A nanobody against the BetR domain protein of Rothia

The surface covered by the starting nanobody was largely hydrophobic, formed by a helix early in the target chain, a spot near its middle and the C-terminal stretch. The target was a transcription regulator BetR N-terminal domain-containing protein from Rothia, and the sequence used may be just one domain of it.

Target sequence: MYFMNTGRSISVEVGMNVRAELARSGQTIAAAATALNMSAPAFRRRLKGQVPFNVAELKEIQRITGTPFSDLVKVTEKAIAV

Starting nanobody: QVQLVESGGGLVQAGGSLRLSCAASGSISSIETMGWYRQAPGKERELVAAIILYLDVRYYADSVKGRFTISRDNAKNTVYLQMNSLKPEDTAVYYCAARDGRTGERYWGQGTQVTVSS

The two are predicted to dock like this:
Amino acid sequence: MYFMNTGRSISVEVGMNVRAELARSGQTIAAAATALNMSAPAFRRRLKGQVPFNVAELKEIQRITGTPFSDLVKVTEKAIAV
Amino acid sequence: QVQLVESGGGLVQAGGSLRLSCAASGSISSIETMGWYRQAPGKERELVAAIILYLDVRYYADSVKGRFTISRDNAKNTVYLQMNSLKPEDTAVYYCAARDGRTGERYWGQGTQVTVSS
């Protein structure tokens, strides 16, 4: 199995932010997946950065965690570098 | 393949403004990030500004914050760098860059010279 997370990507860092904010706010993965109208496996793929969260999904994460959208999408220079 | 074509470089006096354009063409549907790098003689290439297209998240190097603005026109597949309050230290070749979000492949323009005279 290859390590799919070599080098920082935007989707990986956004997924890491979402996972951290769910934990901070006491939200389970199952509850968050339900709030986004998706299966837990589909939600986990987004947490891993395998599929990017879209804007609507991130706004729903903002609603359930109280974390501002700007904090959810805050990424390092390495991840945004072309 | 992705082609990037820069325009808008030139000679300008300190305090002046220039607007760079970068038109993207080819297989661009999975391009995730576009941005501008610059390289002055004897220096390493540095990231100046970048935009995450689908999130509209923008990054600026500290040296250009408040003076430069990255923007885009999705209908034209073009990103812009508005450069205001230019300084001699901004003199460099400016390169447009793009990164494919699916493959991680990077694409570069040929560069456009910006020269700021004092």
């Amino acid at each position: 199995m290859y390590f799919m997370n070599t080098g920082r990507s935007i989707s990986v860092e956004v997924g890491m932010n979402v996972r951290a904010e769910l934990a901070r706010s006491g939200q389970t993965i199952a509850a968050a997946a339900t709030a986004l109208n998706m299966s837990a496996p589909a939600f986990r793929r987004r947490l891993k950065g395998q599929v990017p969260f879209n804007v609507a999904e991130l706004k729903e994460i903002q609603r359930i965690t109280g974390t501002p959208f700007s904090d959810l999408v805050k990424v390092t220079e390495k991840a945004i570098a072309v | 393949q992705v082609q990037l074509v820069e325009s808008g470089g030139g000679l300008v006096q300190a305090g002046g403004s220039l607007r760079l354009s970068c038109a993207a063409s080819g297989s661009i549907s999975s391009i995730e990030t576009m941005g501008w790098y610059r390289q002055a003689p004897g220096k390493e290439r540095e990231l100046v500004a970048a935009i995450i297209l689908y999130l509209d998240v923008r990054y600026y190097a500290d040296s250009v914050k408040g003076r430069f603005t990255i923007s885009r026109d999705n209908a034209k597949n073009t990103v812009y760098l508005q450069m205001n309050s230019l300084k001699p230290e901004d003199t460099a070749v400016y390169y447009c860059a793009a990164r494919d979000g699916r493959t991680g492949e990077r694409y570069w323009g040929q560069g456009t010279q910006v020269t700021v005279s004092s």

All structures and binding effects described here were computed, and none was measured. Residues are numbered sequentially along each chain, without an antibody numbering scheme. Each variant was made from the current lead, initially the starting nanobody, and compared with it.

R99Y replaced a CDR3 arginine that hydrogen-bonded to the backbone of target A79 and A81 and packed against target V82. There was reason to expect much weaker binding, and the variant had no reliable pose. A rigid tyrosine probably could not reproduce the bonds made by arginine's long, flexible side chain.

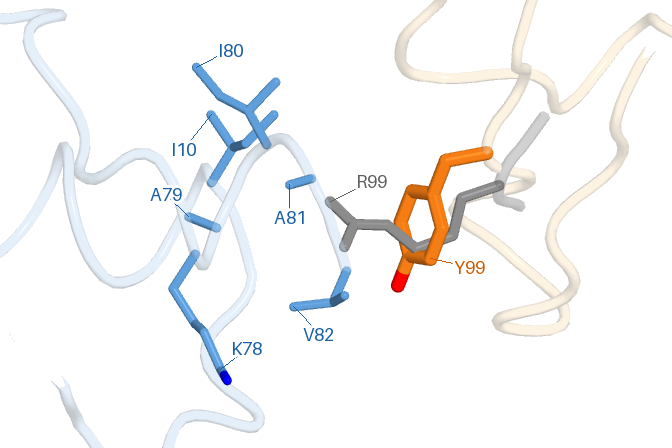
R99Y near target A79, A81 and V82, with the old side chain in gray, the new one in orange and target residues in blue. In every panel, a dashed line is a polar contact in that particular model; only those that persist from model to model count as bonds in the text.

R99H put histidine at the same site beside the target's tail. This variant was predicted to associate less readily than the current lead, and its placement was uncertain. Histidine can donate hydrogen bonds but may have been too short to reach that backbone.

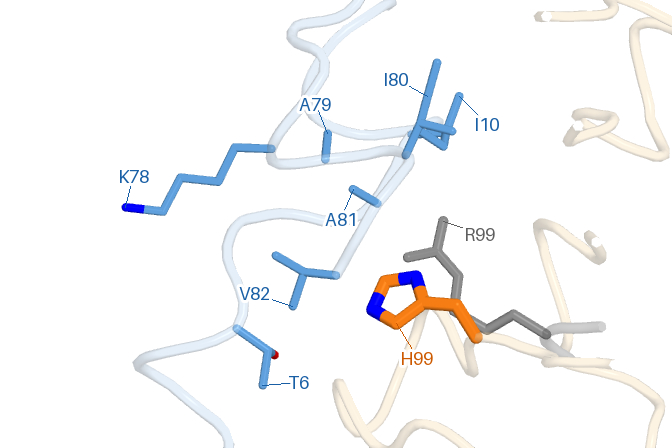
R99H with target A79, I80, A81 and V82.

T33I/I52V/R99L changed that arginine along with T33 in CDR1, which lay against target I80 and V82, and I52 in CDR2, which lay against target I10 and I80. What followed was a large predicted impairment, with no trustworthy pose. Leucine cannot make arginine's side-chain hydrogen bonds, though any of the three mutations could have contributed.

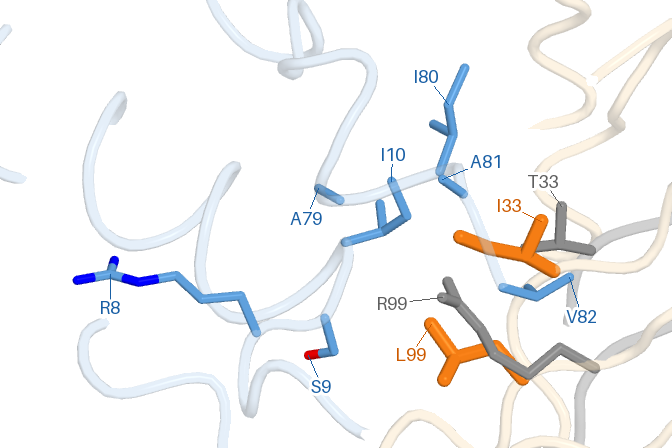
R99L and T33I with target I10, A79, I80, A81 and V82.

E32R reversed the charge of a CDR1 glutamate that rested on target I10. The computed call was that binding went down. No dependable pose emerged, and the old contact did not explain why, although the extra length or positive charge may have been unwelcome.

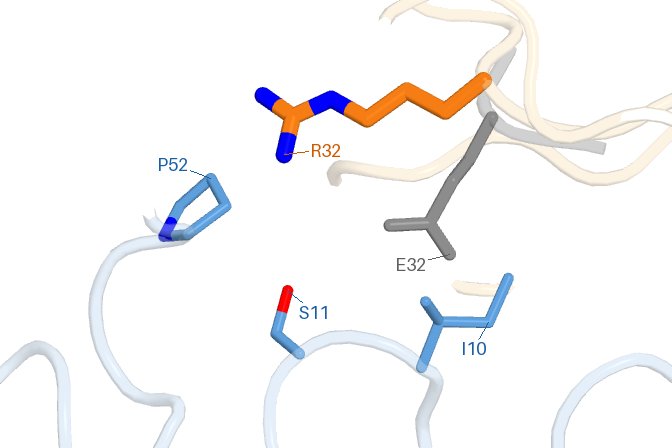
E32R with target I10, S11 and P52.

Y59L replaced a CDR2 tyrosine that hydrogen-bonded to target E77 and packed against target E77 and I80. Binding was expected to weaken, and the complex could not be modelled with confidence. Leucine kept hydrophobic character but gave up both the hydroxyl and the flat ring, and either loss might have mattered.

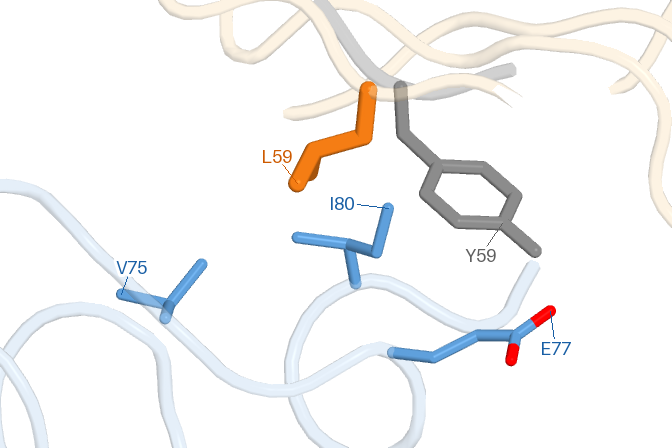
Y59L with target V75, E77 and I80.

Y59P put proline in place of the same tyrosine, over target E77 and I80. The variant was predicted to associate less readily than the current lead, again without a settled pose. Proline offers little reach and may also have distorted the nanobody's backbone.

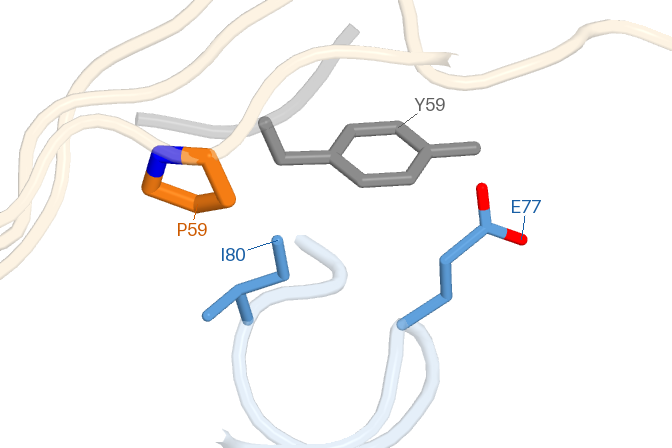
Y59P with target E77 and I80.

T33V swapped a hydroxyl for a methyl on the CDR1 residue that packed against target I80 and V82. The modelled result was a large enhancement of binding, and this variant became the current lead. V33 only grazed target I10, I80 and V82, while framework W108 gained contact with target V82 and the binder's A50 lost target I80. These contacts hardly explained so large a gain, but a nonpolar group of nearly the same shape plausibly suited the greasy surroundings.

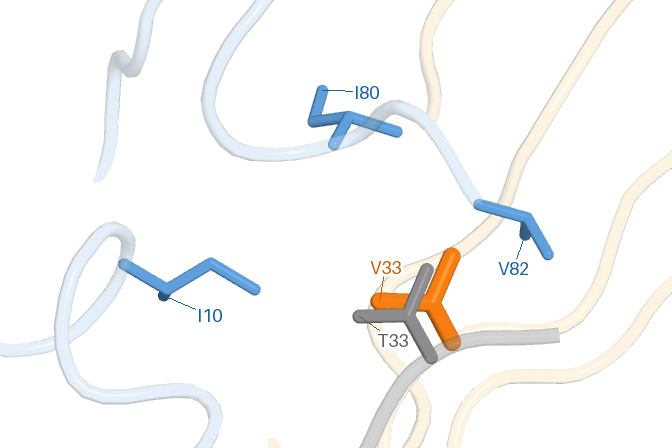
T33V with target I10, I80 and V82.

Y59F removed only the hydroxyl from the tyrosine that bonded to target E77. Here the prediction was that binding went up, and the mutation was carried forward alongside T33V. F59 still packed against target E77 and I80. Taken with the leucine and proline results, this suggested that the ring was the useful part and the hydrogen bond was dispensable.

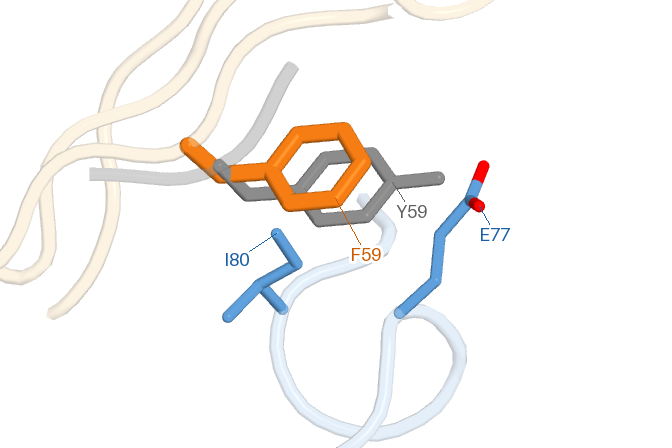
Y59F with target E77 and I80.

I52L/Y54R/Y107G altered two CDR2 residues, I52 against target I10 and I80 and Y54 against target P52, plus a CDR3 tyrosine that brushed target V82. There were grounds to expect far weaker binding. Yet L52 and R54 kept the old contacts, R54 added a hydrogen bond to the backbone of target F53, and V33 settled onto target I80. G107 made no lasting contact. Glycine may have loosened CDR3, but the cause could not be assigned.

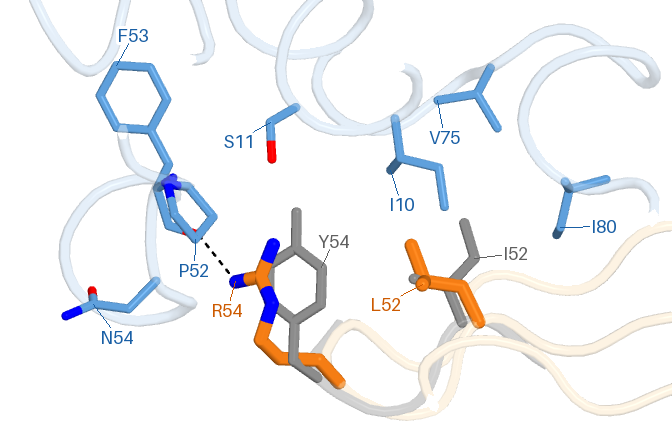
Y54R and I52L with target I10, P52, F53 and I80.

R106K shortened a basic CDR3 residue that packed against target V82. The variant was predicted to associate about as readily as the current lead and was not kept. Lysine made the same contact, so a long, positively charged side chain of either kind seemed adequate.

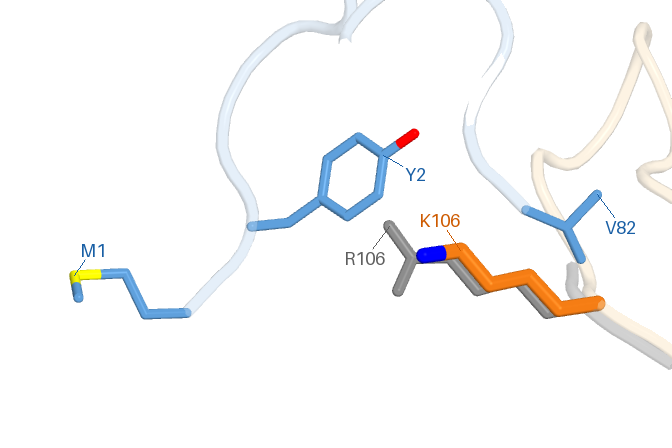
R106K with target M1, Y2 and V82.

L55M/V57Y/Y107L changed two CDR2 residues that lay against target V73, together with the tyrosine at the edge of target V82. The computed consequence was a severe impairment. M55 extended its contacts to target V14 and Y57 to target K74, V75 and I80, while L107 had no stable contact. Target I80 regained the binder's A50 but lost its L47. Broader contact was evidently not enough. Both variants that replaced Y107 did badly, which hinted at a supporting role, but neither isolated it.

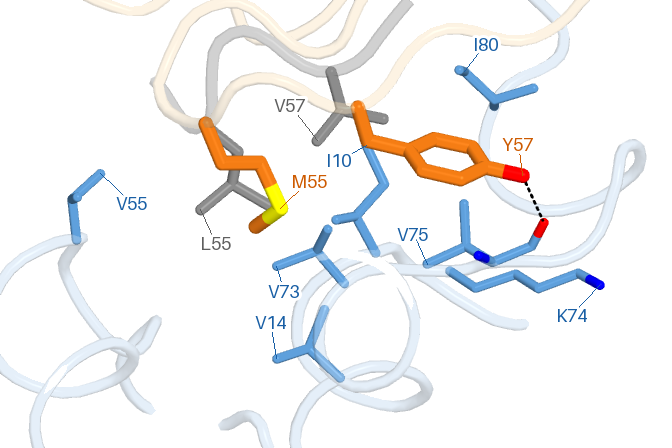
L55M and V57Y with target V14, V73, K74, V75 and I80.

Y54I exchanged the CDR2 ring lying on target P52 for a branched aliphatic side chain. The modelled verdict was that binding fell. I54 merely skimmed target V55, and the binder's E32 lost target I10. Aromatic rings pack well against proline, and isoleucine probably lacked the reach and flat face to substitute.

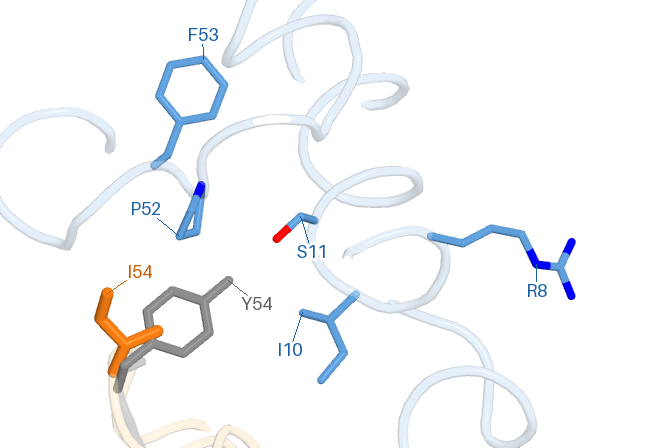
Y54I with target I10, P52 and F53.

L55F/V57T/G101S changed the CDR2 pair on target V73 and a CDR3 glycine that lightly touched target R8. There was reason to expect stronger binding, and the variant became the current lead. The pose shifted. F55 nestled among target T6, V55, L58, F69 and V73, T57 hydrogen-bonded to the backbone of target V73, and S101 bonded to target N5 and packed against target T6.

Elsewhere, E32 left target I10 for a bond to the backbone of target G7, L47 moved from target I80 to A81, V33 packed on target I80, and Y54 left target P52. Filling a hydrophobic patch while adding polar bonds around it was a plausible source of the gain, though no single mutation could be credited.

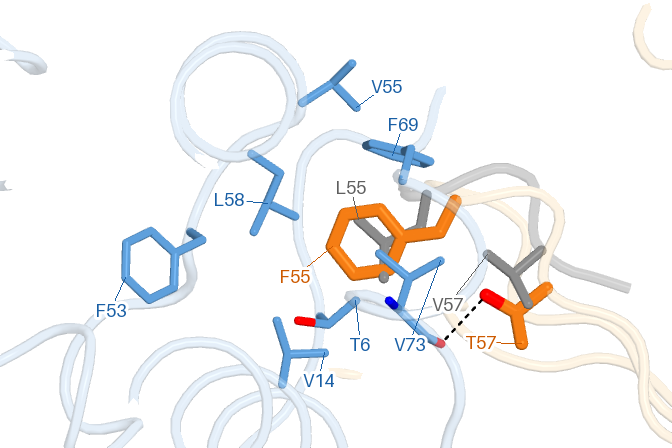
L55F and V57T with target T6, V55, L58, F69 and V73.

L53H replaced a CDR2 leucine that, in the shifted pose, packed against target M1 and F3. The variant was predicted to associate far less readily than the current lead. H53 found no steady partner, E32 lost its bond to target G7, and contacts around target I80 were reshuffled. A polar ring was probably a poor match for methionine and phenylalanine.

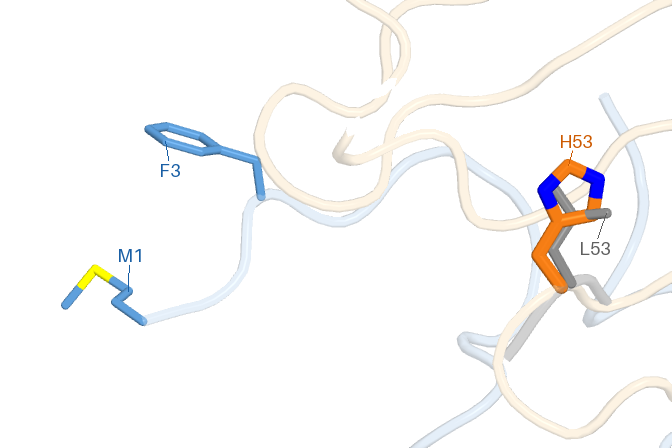
L53H with target M1 and F3.

S101I replaced the CDR3 serine that bonded to target N5 and touched target T6. A large predicted impairment followed. I101 made no persistent contact, the pose moved, and the binder's V33, L47 and A50 lost their contacts with target I80 or A81. Since an earlier lead had carried glycine here, the added bulk may have mattered as much as the missing hydroxyl.

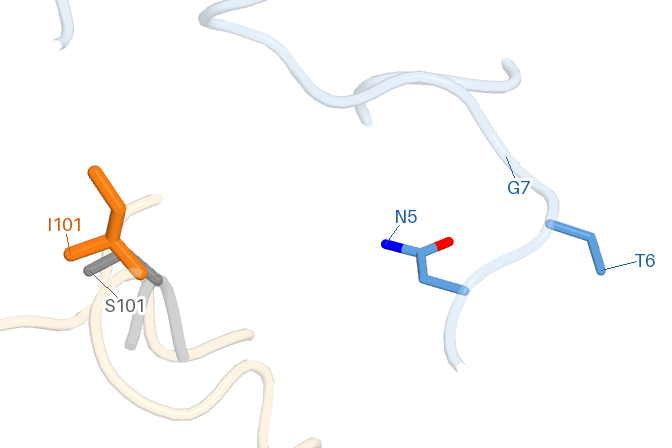
S101I with target N5, T6 and G7.

L53N put an amide of roughly leucine's size against target M1 and F3. The computed call was that binding dropped sharply. N53 had no steady contact, and its neighbours I52 and Y54 lost target V75 and M4, respectively. As with histidine, polarity seemed to undo the hold on the target's N-terminus.

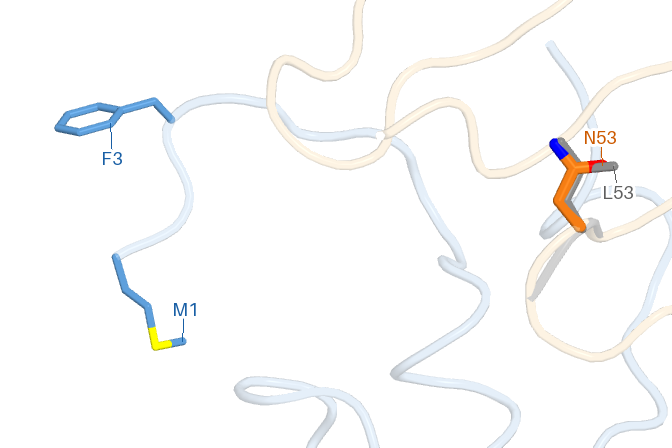
L53N with target M1 and F3.

F55N replaced the CDR2 ring seated among target T6, V55, L58, F69 and V73. Binding was expected to be much weaker, and no credible pose was found. A small amide would leave this hydrophobic patch unfilled and offer it polar groups it could hardly satisfy.

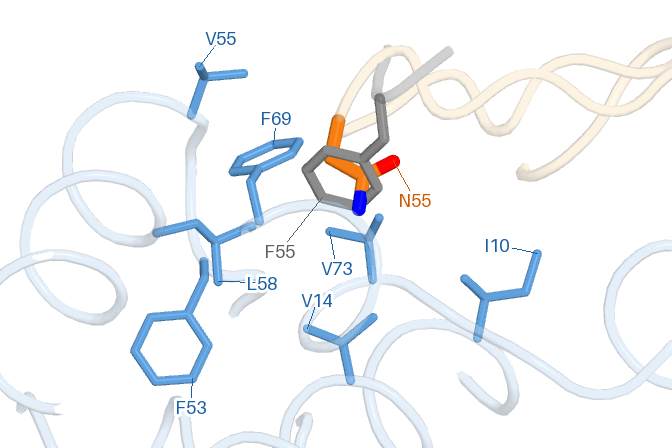
F55N with target V55, L58, F69 and V73.

S29R/L53T/Y54L changed a CDR1 serine that grazed target Y2 and F3, the leucine on target M1 and F3, and Y54, which now packed against target M4, N5, N54 and V55 and bonded to the backbone of the last. The variant was predicted to associate much less readily than the current lead. R29 and T53 made no stable contacts, L54 kept only its packing on target V55, and the pose shifted. Losing the N-terminal contacts was a likely cause, though the mutations could not be separated.

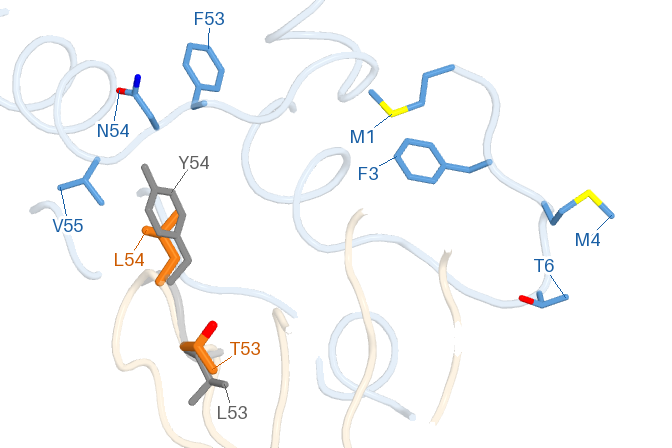
Y54L and L53T with target M1, F3, M4, N54 and V55.

R99L, this time alone, replaced the arginine that still bonded to the backbone of target A79 and A81 and lay against target V82. The modelled effect was a large impairment, with no reliable pose. Hydrophobic packing apparently could not stand in for those bonds, and this mutation might have sufficed to explain the earlier triple variant that contained it.

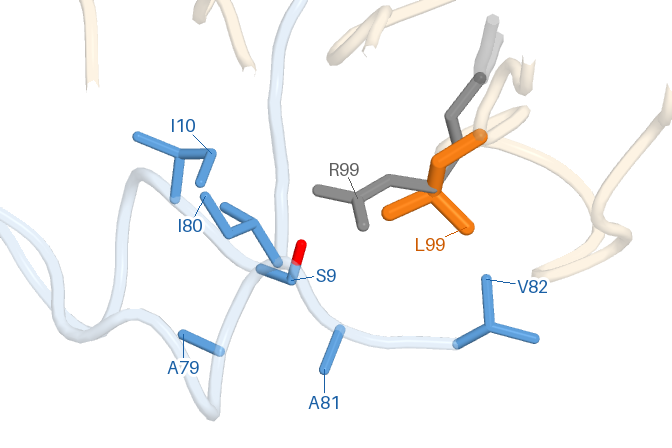
R99L with target A79, I80, A81 and V82.

The best design overall carried T33V/L55F/V57T/Y59F/G101S. Its predicted binding was far better than that of the starting nanobody, and its interface was modelled with confidence.

Final sequence: QVQLVESGGGLVQAGGSLRLSCAASGSISSIEVMGWYRQAPGKERELVAAIILYFDTRFYADSVKGRFTISRDNAKNTVYLQMNSLKPEDTAVYYCAARDSRTGERYWGQGTQVTVSS

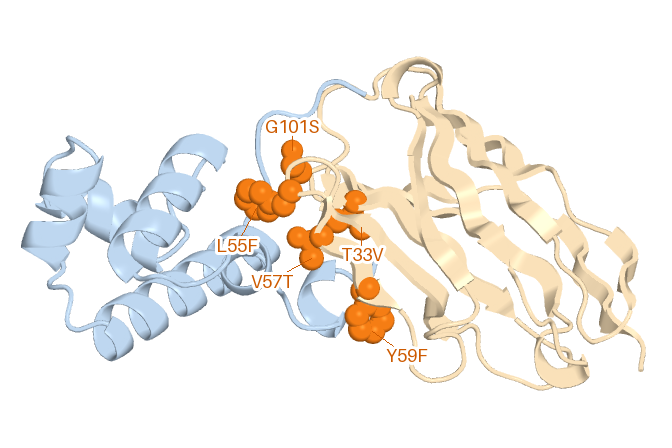
The whole final complex, with the target in pale blue, the binder in pale orange and the side chains that differ from the start as orange spheres.

The predictions favored a binder that held both ends of the target chain and the hydrophobic patch between them. At the C-terminal end, they favored arginine at binder position 99 to bond to the backbone of target A79 and A81, valine at 33 beside target I80, and an aromatic ring at 59, preferably phenylalanine, over target E77 and I80. Either arginine or lysine served at 106, next to target V82, which also met framework Y37 and W108.

On the central patch and N-terminal loop, the predictions favored phenylalanine at binder position 55 against target V55, L58, F69 and V73, leucine at 53 against target M1 and F3, and tyrosine at 54. Small polar residues at 57 and 101 suited the backbone of target V73 and target N5, though they arrived together with F55. The changes to avoid were tyrosine, histidine or leucine at 99, polar side chains at 53 or 55, loss of the ring at 54 or 59, a bulky hydrophobe at 101 and arginine at 32.